Researcher: A leucine juts from a helix of the target, a YgiT-type zinc finger, offering a greasy spot among polar neighbours. A minibinder lies across it.

The target sequence is: MGRGFVEEEIMRCLICKRGSTEPGTTTVTLERDGLIMVIKGVPAQVCENCAEAYVDEKVASELLTSAEAAAKSGAKVEIREYVTA

The starting minibinder is: SNNGLFMYRIIRVKGKRILNFLMEKNRVAANVTLPDGSKELMFFEGKNAKKFIELYKEFLEKIEDLDIDSEEYEKAAYEFHDKVIELDKEQQ

The predicted pose of the binder on its target:
Amino acid sequence: MGRGFVEEEIMRCLICKRGSTEPGTTTVTLERDGLIMVIKGVPAQVCENCAEAYVDEKVASELLTSAEAAAKSGAKVEIREYVTA
Amino acid sequence: SNNGLFMYRIIRVKGKRILNFLMEKNRVAANVTLPDGSKELMFFEGKNAKKFIELYKEFLEKIEDLDIDSEEYEKAAYEFHDKVIELDKEQQ
Repeated sequence: MGRGFVEEEIMRCLICKRGSTEPGTTTVTLERDGLIMVIKGVPAQVCENCAEAYVDEKVASELLTSAEAAAKSGAKVEIREYVTA
Repeated sequence: SNNGLFMYRIIRVKGKRILNFLMEKNRVAANVTLPDGSKELMFFEGKNAKKFIELYKEFLEKIEDLDIDSEEYEKAAYEFHDKVIELDKEQQ
């Protein structure tokens, strides 16, 4: 099965139930008064019909760590690109 | 892989984002729109992350056959949203 990420993970969209997902990117935004975190270019399976984005577990874990760090740093704006490890 | 669990999700009702979250098995960051229109960033860990995941699974089950534009979908989405707020209050 190749290198561990394969096209067989394409799925029917669980939200709109009308499209299938395709490899793509999404922008992850978390915000509250005084803090905005925006991460562009996050790898995801994106629904061709409604654009809902499905991010795999490893990517989500990395973003959670970033969100926790941003919340602890206080009020500021962070806009950055996703960088694969 | 993503077997019905979403690791980053945005939940919208009538175009309005009411909840979005990043989730793994032991940690959740949830961005919730409160009734007054303000946004909160809530964190769940350990048992509370597992409770969040169970609430999300219940939501997915309720919407399995619902049209995203339906009143039934709106009710289910706000029920999930409200339960997340309650879960946060319980941990404080």

Modeller: That is target L64. All structures and binding effects here are model predictions, so experiments might show something different.

Researcher: Every replacement I name is in the binder. I10 grazes target E52, and E24 rests on target L64. If the starting design acquires I10T and E24T, which way does binding move?

Modeller: Probably nowhere; the prediction stays flat. T24 lies against target E57, A60 and S61 instead, apparently an even trade. The start remains the running best.

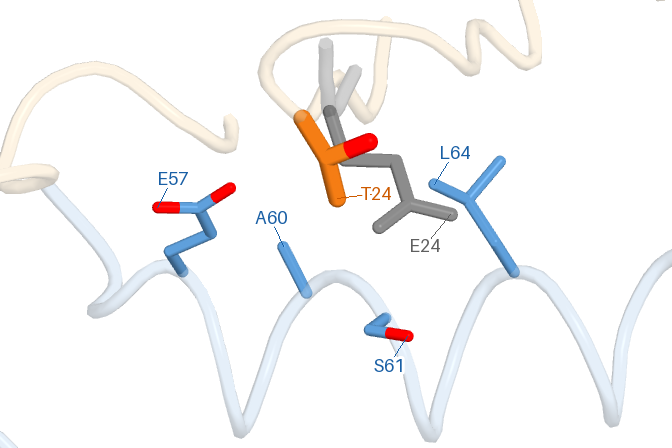
E24T beside target E57, A60, S61 and L64, with the old side chain gray, the new one orange and target residues blue. These views use one predicted model apiece and draw its polar contacts as dashes; the text counts only contacts that most of the models share.

Researcher: L5 and S38 have no steady target partners. What happens with L5K and S38R?

Modeller: Predicted binding stays put. K5 only brushes target V55, and R38 target D33, probably too lightly to matter.

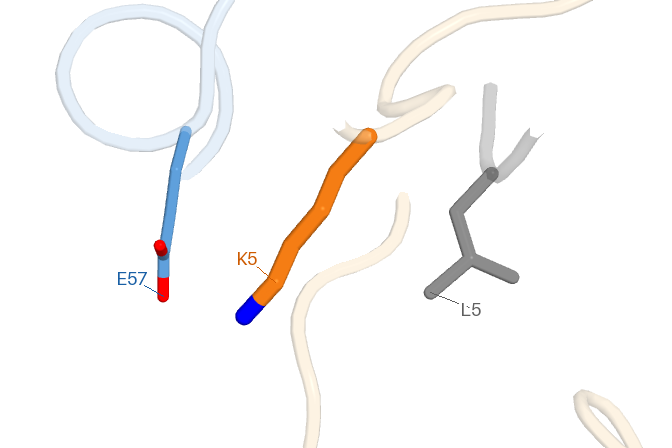
L5K with target E57.

Researcher: S1 is free of the target, L22 touches target V28, L63 and L64, and R27 hydrogen-bonds to target S61 and T65, covers L64 and pairs with E68. Would S1N, L22Y and R27H be an upgrade?

Modeller: No, a large predicted downgrade, with no reliable placement of the binder. Tyrosine may crowd the hydrophobic patch, or histidine may fall short of arginine's partners.

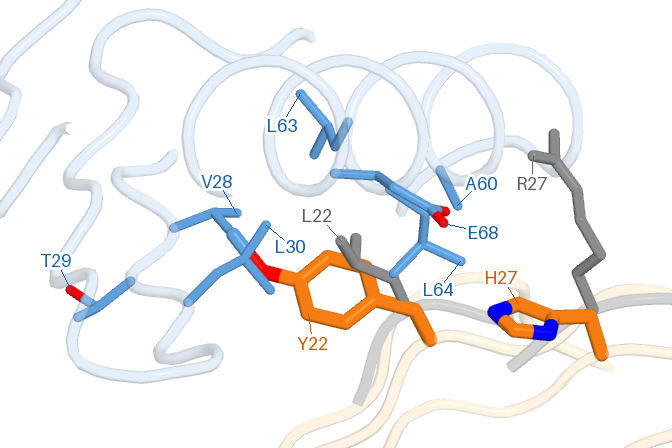
L22Y and R27H with target V28, L63, L64 and E68.

Researcher: Binder V28, on the third strand, skims target L64, while Y56, in the first helix, has no lasting contact. Where do V28A and Y56K send binding?

Modeller: Upward, the prediction says, and this mutant becomes the running best. Neither new residue gains a contact. Binder E24 shifts from target L64 to E57, the backbone of binder K25 bonds to E57, and binder E45 no longer sits near target E68. Less repulsion there might help, but neither replacement can be credited alone.

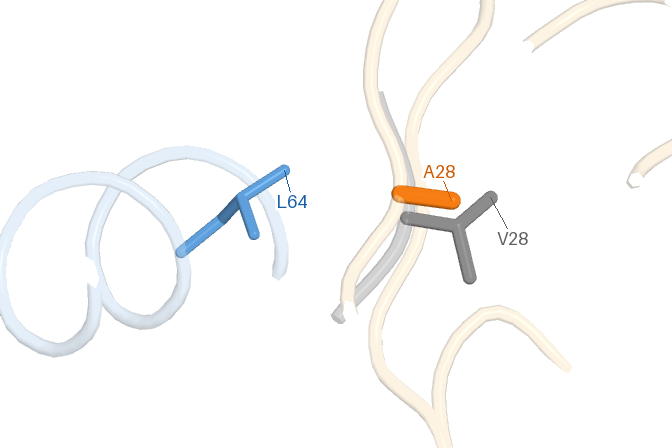
V28A with target L64.

Researcher: F6 lies on target L14, I15 and Y54, M23 grazes target A60, and K25 has that backbone bond. What follows from F6Y, M23Q and K25Y?

Modeller: Predicted binding decreases. Y6 loses target I15, although Y25 keeps the bond and leans on target E57. A hydroxyl at position 6 may suit the greasy patch poorly, but contacts gained elsewhere leave the cause unclear.

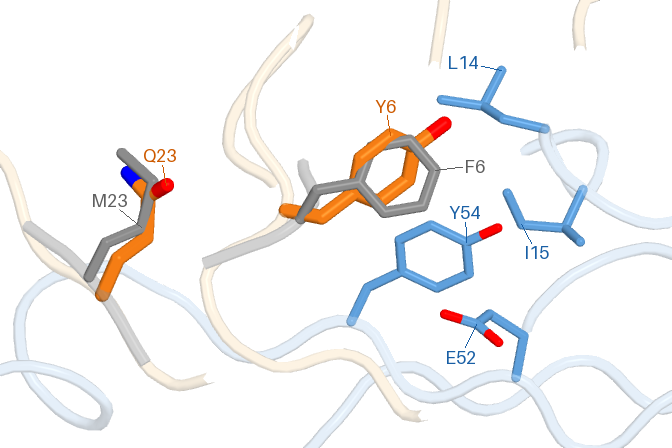
F6Y and M23Q with target L14, I15, E52 and Y54.

Researcher: With F6 and K25 as before, and E24 touching target E57 and hydrogen-bonding to S61, suppose someone swaps in F6M, E24K and K25N. An upgrade?

Modeller: No, a steep computed downgrade. M6 retains only target Y54, K24 lacks the bond to target S61, and N25 lets go of target E57. Those losses plausibly outweigh removing a negative charge beside E57.

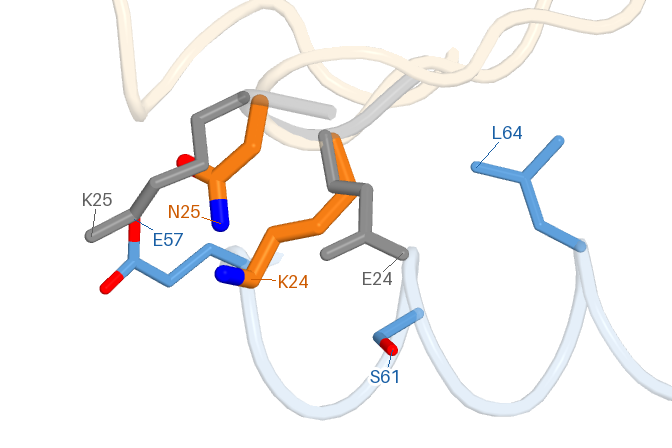
E24K and K25N with target E57, S61 and L64.

Researcher: R27 still spans the target helix from S61 to E68, and loop residue D65 brushes target K17. Which direction with R27T and D65W?

Modeller: Sharply downward in the prediction, leaving no trustworthy bound arrangement. Threonine is probably too short to stand in for arginine, though the bulky tryptophan could contribute.

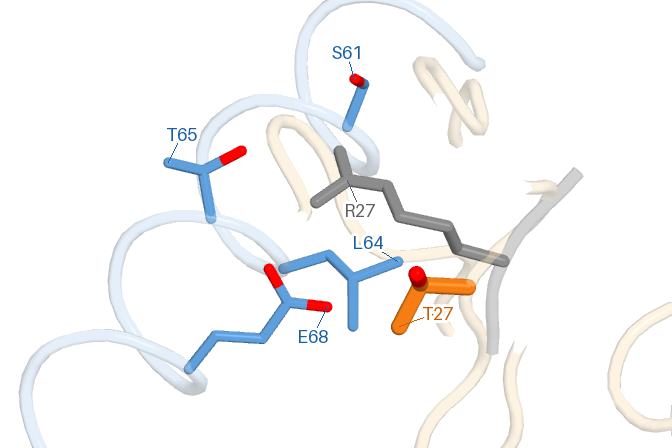
R27T laid onto the earlier design's pose, with target S61, L64, T65 and E68.

Researcher: On the second strand, L22 meets target A60, L63 and L64; I10 and S38 have no steady partners. What do I10T, L22I and S38R do?

Modeller: Predicted binding increases, and all three enter the running best. I22 keeps those contacts and adds target L30, which binder L41 also regains, while T10 and R38 stay unengaged. Isoleucine's branching may fit better between the target's strand and helix, although no mutant isolates it.

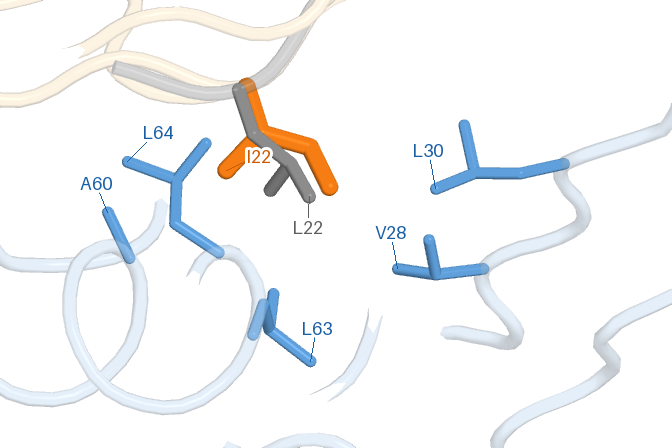
L22I with target V28, L30, A60, L63 and L64.

Researcher: N3 makes no stable contact, and Y8, on the first strand, covers target V28 and V55. Are N3H and Y8M an upgrade?

Modeller: No, more of a wash in the model. M8 covers the same valines and H3 stays free, suggesting that this patch does not require an aromatic ring.

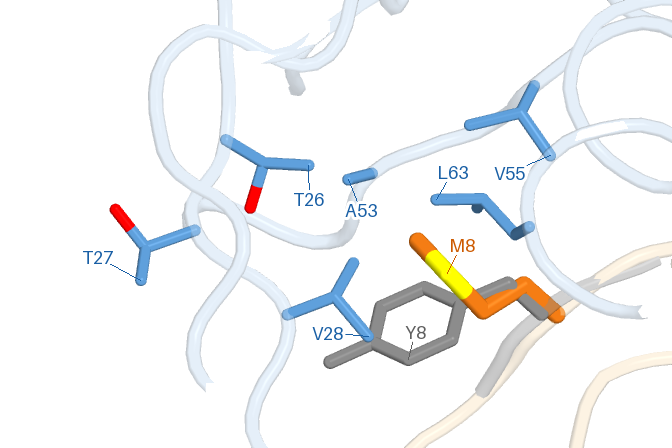
Y8M with target T26, V28, A53 and V55.

Researcher: Y8 thus stays on those valines. E24 touches target E57 and L64, and N31 touches target L30 and bonds to the backbone of target E31. Where would Y8I, E24H and N31E take binding?

Modeller: Far downward, by prediction. I8 leaves the valines for target I15, H24 meets target E57, A60 and S61, and binder M7 loses its hold on that helix. The new glutamate keeps the backbone bond but sits beside target E31, so repulsion and displaced packing may both hurt.

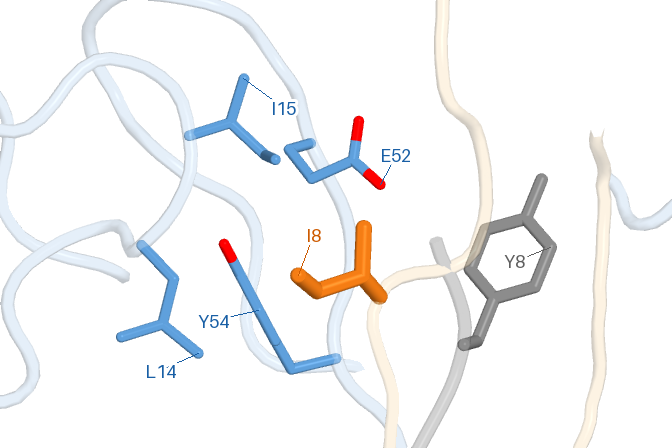
Y8I with target L14, I15, E52 and Y54, the old binder laid onto the new pose.

Researcher: L5 now rests on target M11, R9 on target I15, and R27 keeps its helix contacts. What happens with L5V, R9E and R27Y?

Modeller: Modelled binding drops heavily. V5 makes only glancing contacts, and E9 touches target Y54 but approaches the like-charged E52. Y27 still reaches target L64 and hydrogen-bonds to E68, yet lacks the salt bridge and the bonds to S61 and T65. Either arginine's replacement could be costly.

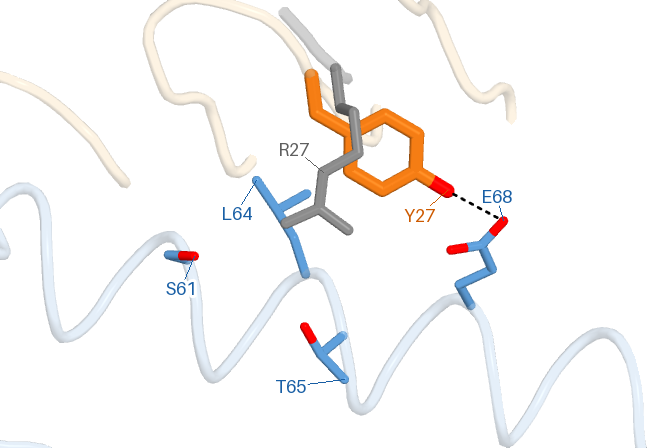
R27Y with target S61, L64, T65 and E68.

Researcher: From the same L5 and R9 contacts, with E40 skimming target E31 and R32, would L5K, R9M and E40D be an improvement?

Modeller: No, a predicted wash. K5 forms a salt bridge with target E9, M9 keeps target I15, and D40 stays peripheral. Exposed salt bridges often add little because water competes for the charges, which may apply here.

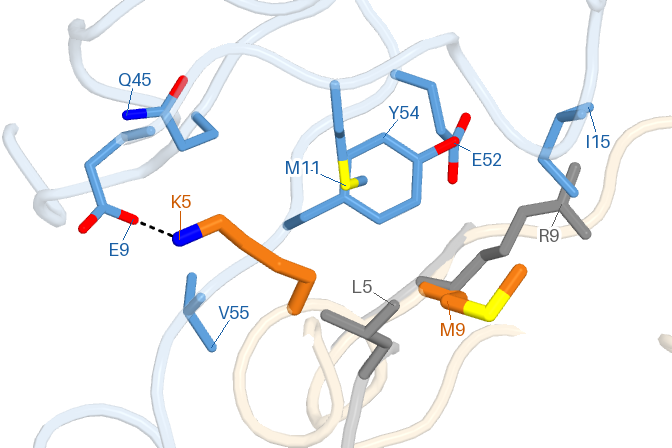
L5K and R9M with target E9, M11, I15 and E52, the old binder laid onto the new pose.

Researcher: K39 pairs with target E31, while L5 and R27 sit as before. If the running best acquires L5Q, R27K and K39A, which way does binding go?

Modeller: A long way down, the model suggests. K27 keeps only the salt bridge to target E68, A39 touches target E31 without pairing charges, and Q5 merely grazes the surface. Positive charge alone seems insufficient at position 27, though the lost lysine at 39 clouds that reading.

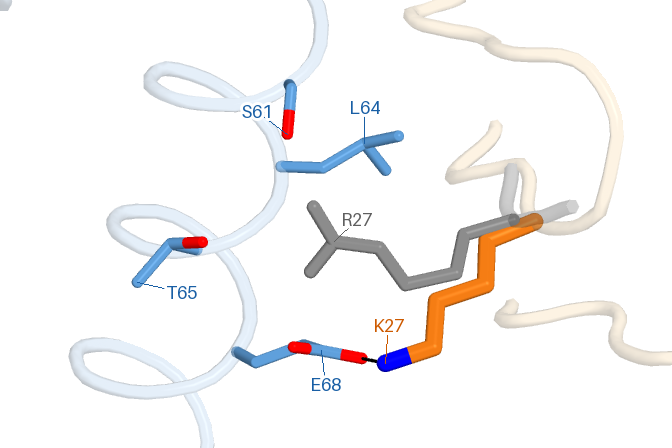
R27K with target S61, L64, T65 and E68.

Researcher: F6 contacts target L14 and Y54, Y8 target V28 and V55, and R9 target I15. What comes of F6A, Y8M and R9L?

Modeller: Computed binding increases, making this the running best. A6 nearly loses touch, but M8 adds target A53, L9 reaches target I15, E52 and Y54, and the backbone of T10 bonds to E52. Smaller side chains may let the first strand settle closer. Y8M makes no evident difference alongside N3H, so the gain may depend on its companions here.

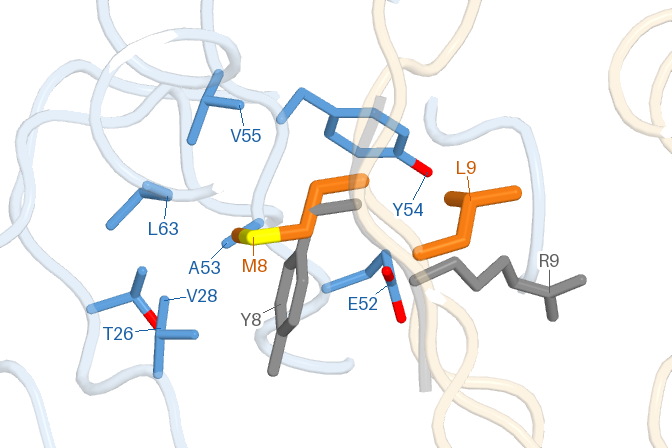
Y8M and R9L with target V28, E52, A53, Y54 and V55.

Researcher: Given those contacts for M8, L9 and T10, suppose someone swaps in M8Y, L9F and T10I. Is that an upgrade?

Modeller: No, a severe predicted downgrade. Y8 loses target A53 and F9 loses target E52, although I10 keeps the backbone bond. Binder K39 also loses its salt bridge. Adjacent rings may be too bulky for this strand to lie snugly.

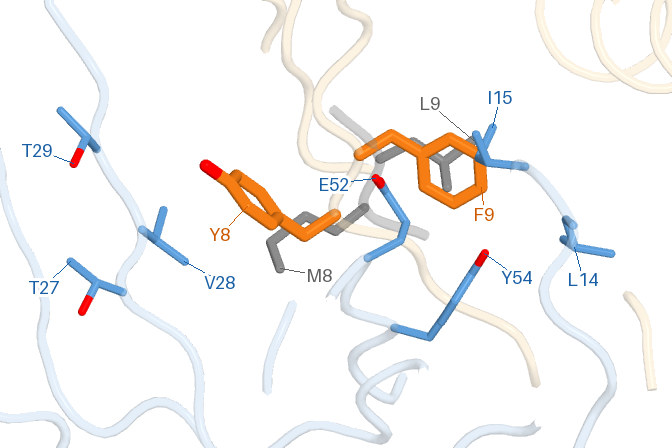
M8Y and L9F with target I15, V28, E52 and Y54.

Researcher: T10 has its backbone bond to target E52, and L41, on the fourth strand, lies against target L30 and R32. Which direction with T10D and L41I?

Modeller: Probably neither; predicted binding is level. D10 preserves the bond, and I41 adds target E31 while binder R17 loses its salt bridge there. A backbone bond can survive different side chains, which may explain the tolerance at position 10.

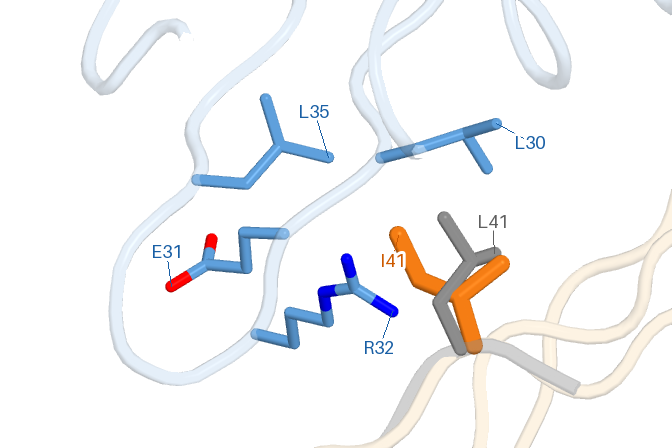
L41I with target L30, E31, R32 and L35.

Researcher: G4 has no regular partner, L9 touches target I15, E52 and Y54, and N20 bonds to the backbone of target T29. What happens with G4S, L9M and N20Q?

Modeller: Binding is expected to stay put. M9 trades target E52 for L14, Q20 loses the bond, and S4 makes only light contact. Binder M7 gains target V55 and D56, so gains and losses may cancel.

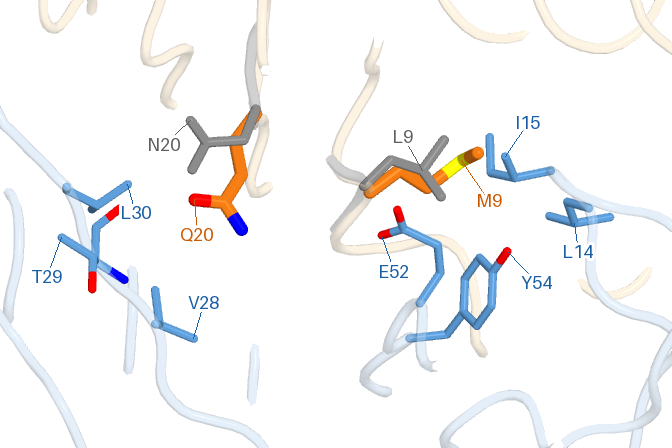
L9M and N20Q with target L14, I15, T29, E52 and Y54.

Researcher: G4 remains free, R17 bonds to the backbone of target T29 and pairs with target E31, and R27 spans the helix. Would G4L, R17G and R27N be an upgrade?

Modeller: No, a major downgrade in the prediction. L4 and G17 hold nothing, N27 just brushes target L64, and binder N20 loses its bond too. Stripping polar links from both strand and helix is the likely cause.

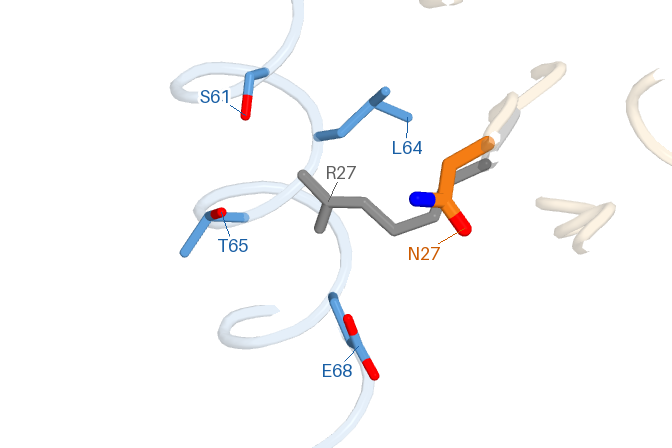
R27N with target S61, L64, T65 and E68.

Researcher: Which design comes out best overall?

Modeller: The one carrying F6A, Y8M, R9L, I10T, L22I, V28A, S38R and Y56K. It is predicted to bind far better than the start, with a confidently modelled interface.

Its sequence is: SNNGLAMMLTIRVKGKRILNFIMEKNRAAANVTLPDGRKELMFFEGKNAKKFIELKKEFLEKIEDLDIDSEEYEKAAYEFHDKVIELDKEQQ

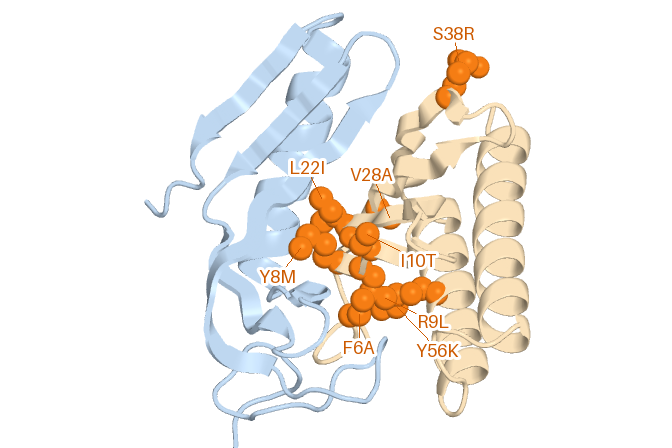
The final complex, with the target pale blue, the binder pale orange and side chains that differ from the start as orange spheres.

Researcher: What does this target want from a binder?

Modeller: The predictions favor arginine at binder position 27, long enough to cover target L64 while bonding to S61, T65 and E68. Every mutant lacking it fares far worse, though each carries other replacements too.

They also favor nonaromatic hydrophobic side chains along the binder's strands: isoleucine at 22 against target L30, A60, L63 and L64, methionine at 8 over target V28, A53 and V55, and leucine or methionine at 9 against target I15 and Y54. Leucine or isoleucine serves at 41, and binder F43, never varied, covers target A67, E68 and A71. Around these, binder R17 and K39 complement target E31, while binder N20 and N31 bond to the target's backbone. Positions 5, 10 and 38 appear fairly tolerant.

The combinations to avoid, on these predictions, include those that replace R27, put rings at both 8 and 9, or place glutamate at binder 9 or 31, beside the target's own acidic residues.